# Side-chain swaps in a minibinder for GrpE

The target was GrpE from the Microgenomates group, a protein known in bacteria as the nucleotide exchange factor of the chaperone DnaK.

Target sequence: MRSNTKTDDEPEEKVNDEVKEVGEEYKEKYFRALADYQNLEKQTQSWKEEFVQYANLGLVEKLLEVLDDLEKAQEHIKDEGLQLVINKLKNTLRDESVGEVELEGKEYDPKEAEAVSTEAGEEDNIVTRVLQKGYSMKDKIIRPGKVIVSIKS

The site was almost entirely helical, with leucines, valines and isoleucines lying among charged side chains. The binder, 64 residues long, faced it with two helices.

Starting binder sequence: LIEYFIFLYQLLEELLEVAKRIQKKNNKDEGKKNPPGEKLEKAIIQLEKLMKQLEKFFKEFSRV

Every structure and binding outcome described here came from computation, not from experiment. A script chose the swaps, and each candidate was built from and compared with the current lead, meaning the best design up to that point.

## 1. P35V+K39A

For the P35V+K39A variant, predicted binding to the target improved. On the binder's second helix, Lys39 had formed a salt bridge with target Asp69, but it also sat near the like charge of target Lys72. Ala39 instead nestled against target Lys72 and Ala73, while binder Val35 grazed target His76, where the proline had made no steady contact. Relief of charge repulsion may have outweighed the lost salt bridges from binder Lys39 and Lys42 to target Asp69, though neither swap was tested alone. This candidate became the current lead.

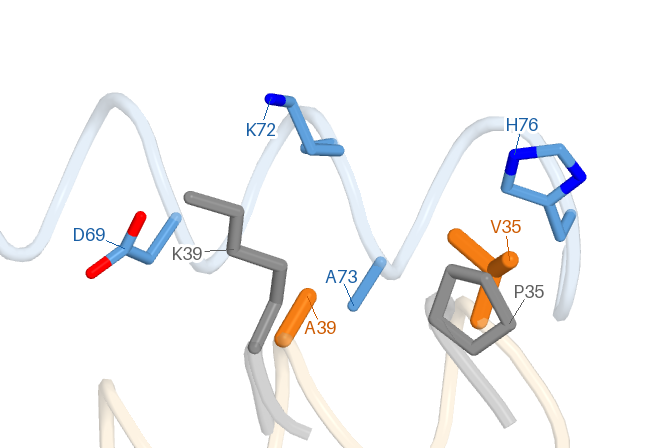
K39A and P35V, with old side chains in gray, new ones in orange, and target Asp69, Lys72, Ala73 and His76 in blue. The close-ups each come from a single predicted structure, whose polar contacts are dashed; the description keeps to bonds found in a majority of the models.

## 2. A39P+F57M

Owing to A39P+F57M, the modelled complex weakened. Both swaps lay in the second helix. Binder Pro39 kept the alanine's contact with target Ala73 but lost Lys72, and binder Met57 kept the phenylalanine's contact with target Phe51 but lost Ala55. Proline lacks the backbone hydrogen used in helical hydrogen bonds, so local strain may have added to the thinner packing. Neither swap was kept.

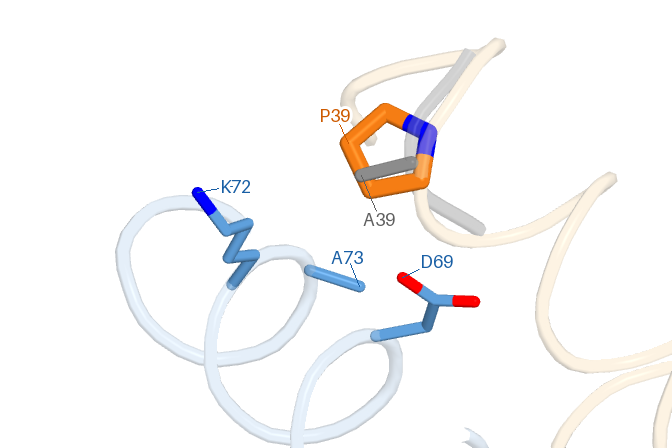
A39P beside target Asp69, Lys72 and Ala73.

## 3. Y4R+A39D

Y4R+A39D, applied to the current lead, yielded a binder predicted to be far looser. On the first helix, Tyr4 had rested against target Asn56 and Glu96, hydrogen-bonding to the former. Arg4 gained a salt bridge with Glu96 but gave up Asn56. Binder Asp39 retained only target Ala73 and placed a negative charge in the neighborhood of target Asp69. Either the missing ring or the new acid could have been costly, and both swaps were dropped.

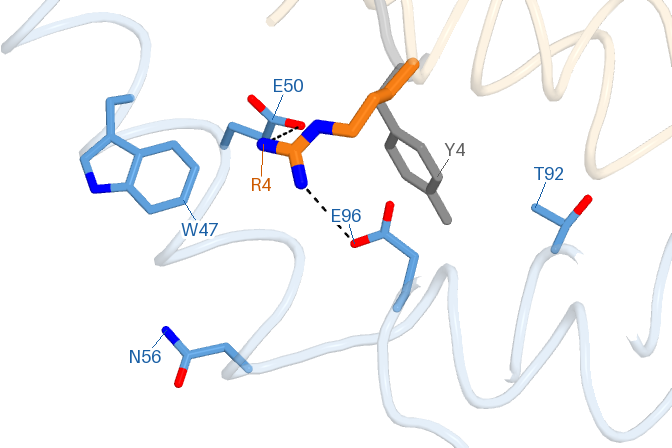
Y4R with target Trp47, Glu50, Asn56, Thr92 and Glu96.

## 4. L50K+V64M

For the L50K+V64M variant, predicted binding deteriorated sharply. Leu50, in the binder's second helix, had leaned on target Lys62 and Leu63, and the binder's terminal Val64 had touched target Trp47. The candidate could not be placed reliably on the target, so its new contacts were unknown. The cost of burying a lysine next to a leucine and another positive charge was a plausible cause, although V64M may have contributed. The current lead stood.

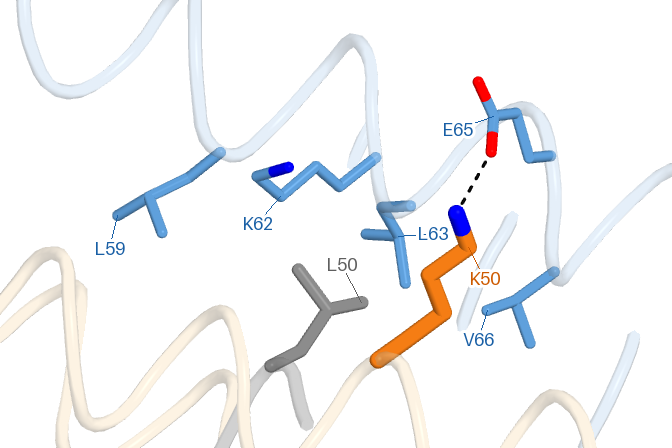
L50K with target Leu59, Lys62, Leu63, Glu65 and Val66.

## 5. L11F

With L11F alone, the complex was predicted to weaken greatly. Leu11, on the binder's first helix, had fitted against target Lys88, Leu89 and Thr92, whereas Phe11 met only the first two. Other contacts also disappeared, including those of binder Glu14 with target Val85 and binder Val18 with target Leu82. The broad, rigid ring may have disturbed how the helix sat in this design. The swap was discarded.

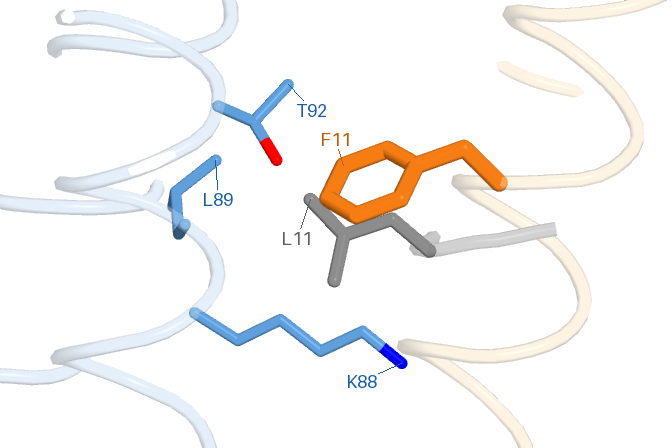
L11F beside target Lys88, Leu89 and Thr92.

## 6. A43W

A43W yielded a much looser binder in the prediction. The small methyl group of Ala43, on the binder's second helix, had sat directly against target Leu70. With tryptophan there, no trustworthy bound arrangement emerged. Alanine lets helices approach each other closely, so the likeliest reading was that a double ring had no room. The current lead kept its alanine.

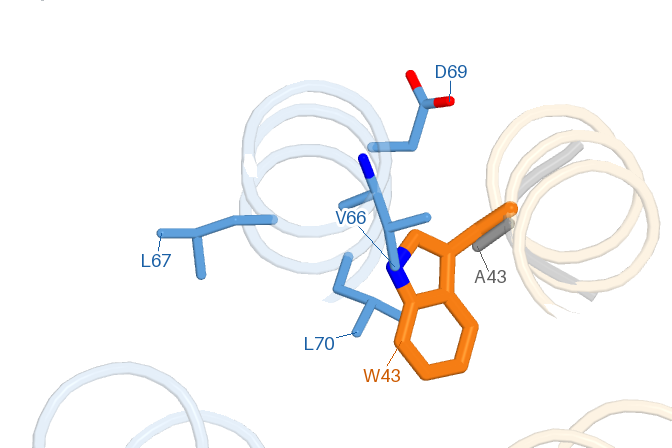
A43W, with the variant laid onto the earlier design's pose, near target Val66, Leu67, Asp69 and Leu70.

## 7. K42Q+Q46N

For the K42Q+Q46N variant, computed binding deteriorated. On the binder's second helix, Lys42 had lain against target Asp69, which Gln42 only brushed. Binder Gln46 had hydrogen-bonded to target Glu65 and covered Val66, while Asn46, one carbon shorter, bonded to target Asp69 instead. Both swaps shortened a side chain, which suggested that reach mattered along this polar stretch. Neither was carried forward.

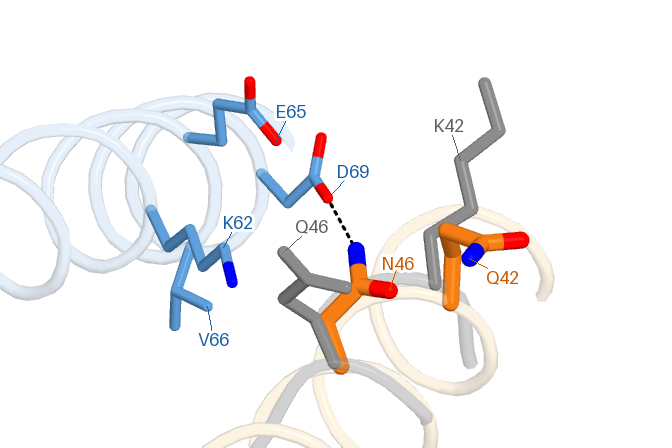
Q46N and K42Q with target Lys62, Glu65, Val66 and Asp69.

## 8. L15K+Q46M

Owing to L15K+Q46M, the modelled complex weakened severely. Leu15, on the binder's first helix, had been tucked against target Val85 and Leu89, a hydrophobic surface offering nothing to offset a lysine's charge. At binder position 46, methionine could not reproduce the glutamine's hydrogen bond to target Glu65. Both explanations remained inferences, because the candidate found no dependable placement. The swaps were set aside.

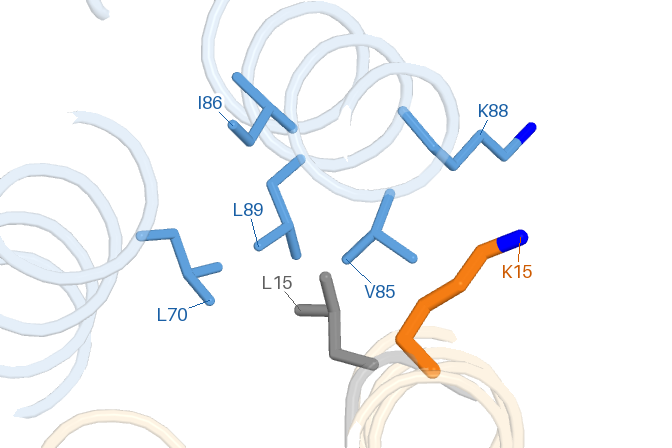
L15K with target Leu70, Val85, Ile86, Lys88 and Leu89.

## 9. L50I

L50I, applied to the current lead, yielded a binder predicted to be tighter. Ile50 preserved the leucine's contacts with target Lys62 and Leu63 and, in this model, also reached Leu59. Binder Leu12 gained contact with target Leu63, and binder Gln53 hydrogen-bonded to target Lys62. In exchange, binder Tyr4 lost its bond to target Asn56, and binder Leu54 eased away from target Leu59. Moving the side chain's branch point apparently refined the fit while keeping it hydrophobic. This candidate became the current lead.

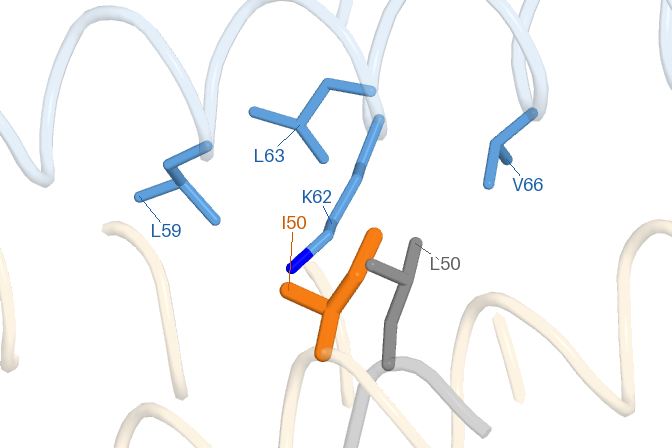
L50I among target Leu59, Lys62, Leu63 and Val66.

## 10. A43V+F57P

For the A43V+F57P variant, binding was expected to deteriorate. Binder Val43 still met target Leu70 and added Asp69, but binder Pro57 lost the phenylalanine's hold on target Phe51. Contacts elsewhere with target Leu59, Lys72 and Val85 also fell away. Valine may have crowded a close approach, or proline may have distorted the second helix, and the pairing left both possibilities open. Neither swap was retained.

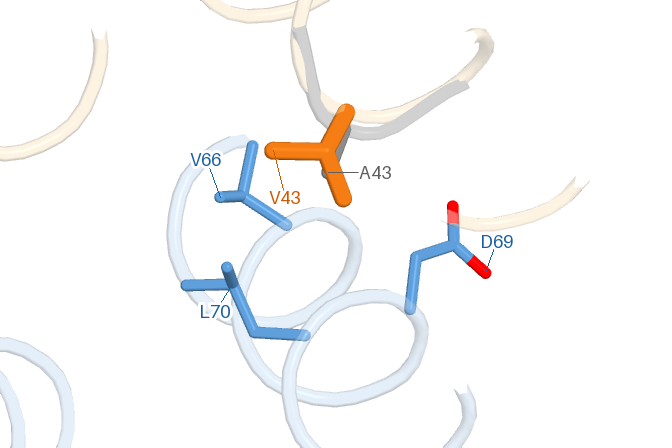
A43V beside target Val66, Asp69 and Leu70.

## 11. L1M+F5Y

With L1M+F5Y, the predicted complex strengthened. At the binder's N-terminus, Leu1 had touched target Val52, whereas Met1 had no steady partner. On the first helix, Tyr5 kept the phenylalanine's contact with target Leu59, took over the packing against Val52 and hydrogen-bonded to that residue's backbone. The added hydroxyl offered an attractive explanation, but no candidate separated the two swaps. Both entered the current lead.

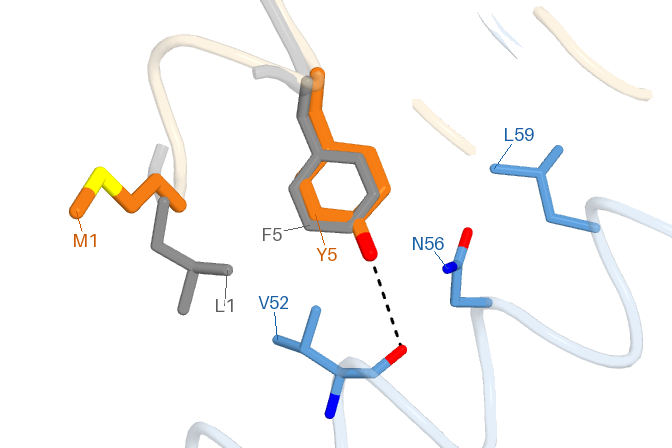
F5Y and L1M with target Val52, Asn56 and Leu59.

## 12. F57Y

F57Y yielded a binder predicted to be roughly equivalent to the current lead. Late in the binder's second helix, Phe57 had by now settled against target Val52, while Tyr57 made no lasting contact. Binder Tyr4 also left target Thr92, and binder Phe61 left target Lys48. The contacts did not explain why these losses cost so little. The swap was not adopted.

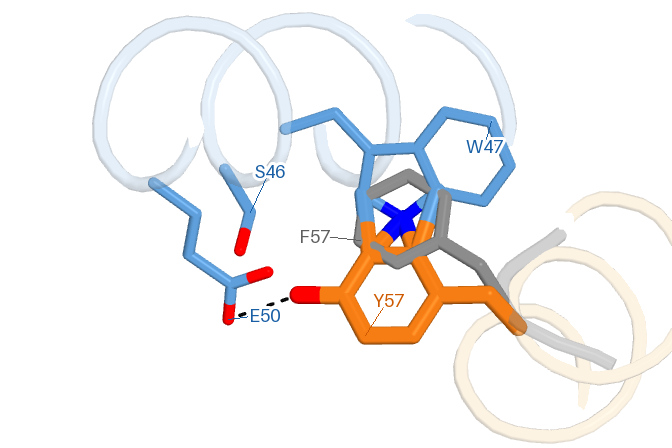
F57Y, with the old binder laid onto the new pose, alongside target Ser46, Trp47 and Glu50.

## 13. F7Y

For the F7Y variant, predicted binding persisted essentially unchanged. Phe7, on the binder's first helix, had only skimmed target Thr92, and Tyr7 did the same. At this peripheral position the extra hydroxyl seemed to find neither a partner nor an obstacle. The current lead kept Phe7.

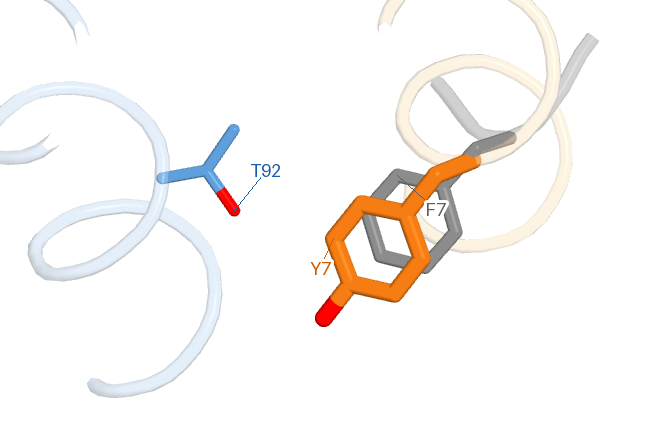
F7Y next to target Thr92.

## 14. L11F+I22L

After L11F+I22L, the modelled complex stayed about as strong as before. Binder Phe11 met target Lys88 and Leu89, as Leu11 did in the current lead. Farther along the first helix, Leu22 kept the isoleucine's contacts with target Asp79 and Leu82 but lost Ile77. Binder Leu8 and Leu12 left target Leu63, and binder Tyr4 traded target Thr92 for a hydrogen bond to Glu96.

L11F had been very damaging in candidate 5, so its effect apparently depended on context. Either I22L or the swaps adopted in between could have accommodated the ring. The pair was not kept.

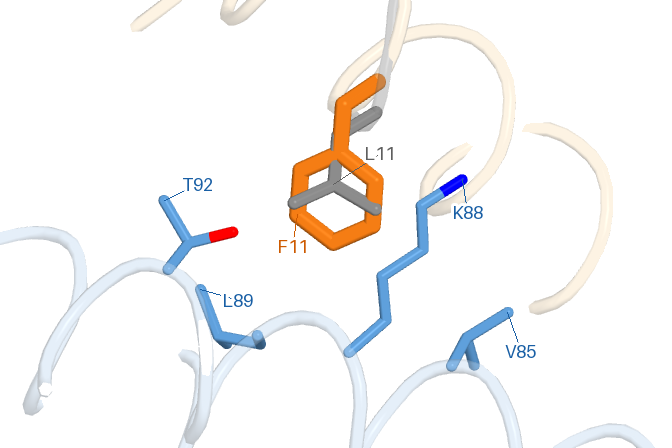
L11F with target Val85, Lys88, Leu89 and Thr92.

## 15. L54F

L54F, applied to the current lead, yielded about the same predicted affinity. On the binder's second helix, Leu54 had made only glancing contact with target Leu59, whereas Phe54 engaged target Phe51, Tyr54 and Leu59. Binder Tyr4 also gained a hydrogen bond to target Glu96. However, binder Tyr5 and Leu8 lost target Leu59, and Leu8 lost target Leu63 too. The larger ring seemed to redistribute packing without a net benefit, and the swap was left out.

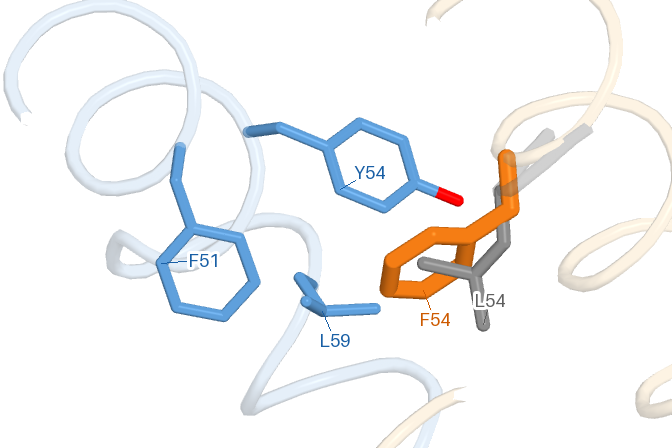
L54F among target Phe51, Tyr54 and Leu59.

## 16. L12Q+F61Y

For the L12Q+F61Y variant, modelled binding deteriorated. Leu12, on the binder's first helix, had touched target Leu63, and Phe61, on the second, had touched target Lys48. Neither replacement held a steady contact. The binder shifted, with its Tyr4 meeting target Leu59 in place of its Tyr5 and Leu8. Polar glutamine plausibly suited the hydrophobic face poorly, though F61Y may have shared the blame. The current lead was unchanged.

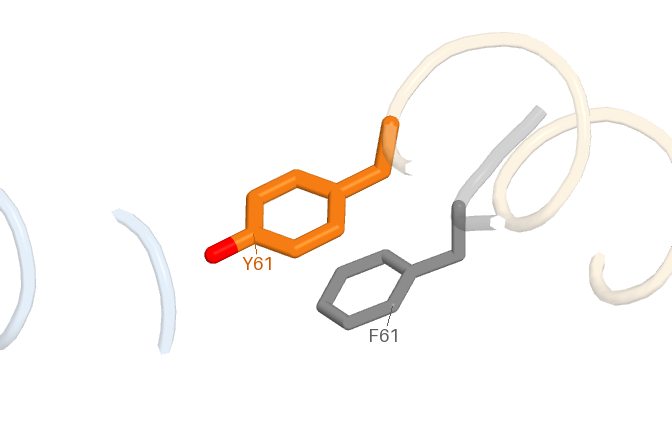
F61Y, with the old binder laid onto the new pose and no target residue close enough to be drawn.

## The overall best design

Candidate 11 was the best design, carrying L1M+F5Y+P35V+K39A+L50I. It was predicted to bind far better than the starting design, and its interface was modelled with confidence.

Final binder sequence: MIEYYIFLYQLLEELLEVAKRIQKKNNKDEGKKNVPGEALEKAIIQLEKIMKQLEKFFKEFSRV

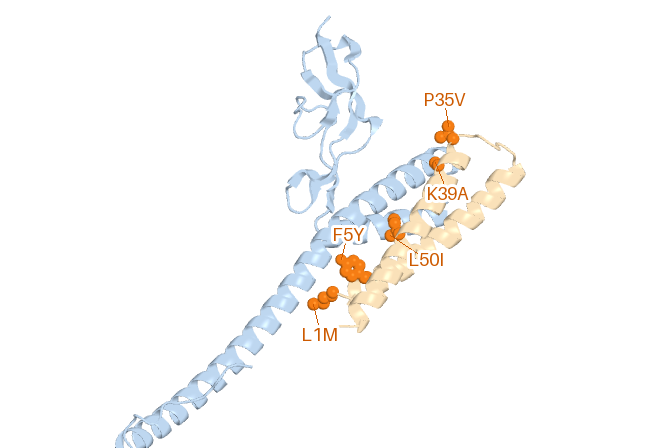
The whole final complex, with the target in pale blue, the binder in pale orange, and side chains that differ from the start as orange spheres.

## What this target wanted from a binder

The predictions favored an aliphatic face on the binder's first helix. Its Leu8 and Leu12 covered the patch at target Leu59 and Leu63, while its Leu11, Leu15, Val18 and Ile22 ran along target Leu89, Val85, Leu82 and Ile77. Near the N-terminus, aromatic side chains able to hydrogen-bond suited the site, with binder Tyr4 against target Thr92 and Glu96 and binder Tyr5 bonded to the backbone of target Val52.

On the second helix, they favored small alanines at 39 and 43, opposite target Ala73 and Leu70, and aliphatic residues at 47 and 50, opposite target Val66 and Leu63. Isoleucine at 50 was the only gain traced to a single swap. Long polar side chains completed the interface, pairing binder Glu14, Gln46 and Gln53 with target Lys88, Glu65 and Lys62, respectively.

The predictions disfavored tryptophan at binder position 43 and, in one background, phenylalanine at 11. Paired swaps argued less directly against charged or polar residues at 12, 15 and 50, proline at 39 or 57, arginine at 4, aspartate at 39, and shorter side chains at 42 and 46. Tyrosine at 7 or 57 and phenylalanine at 54 brought no predicted gain.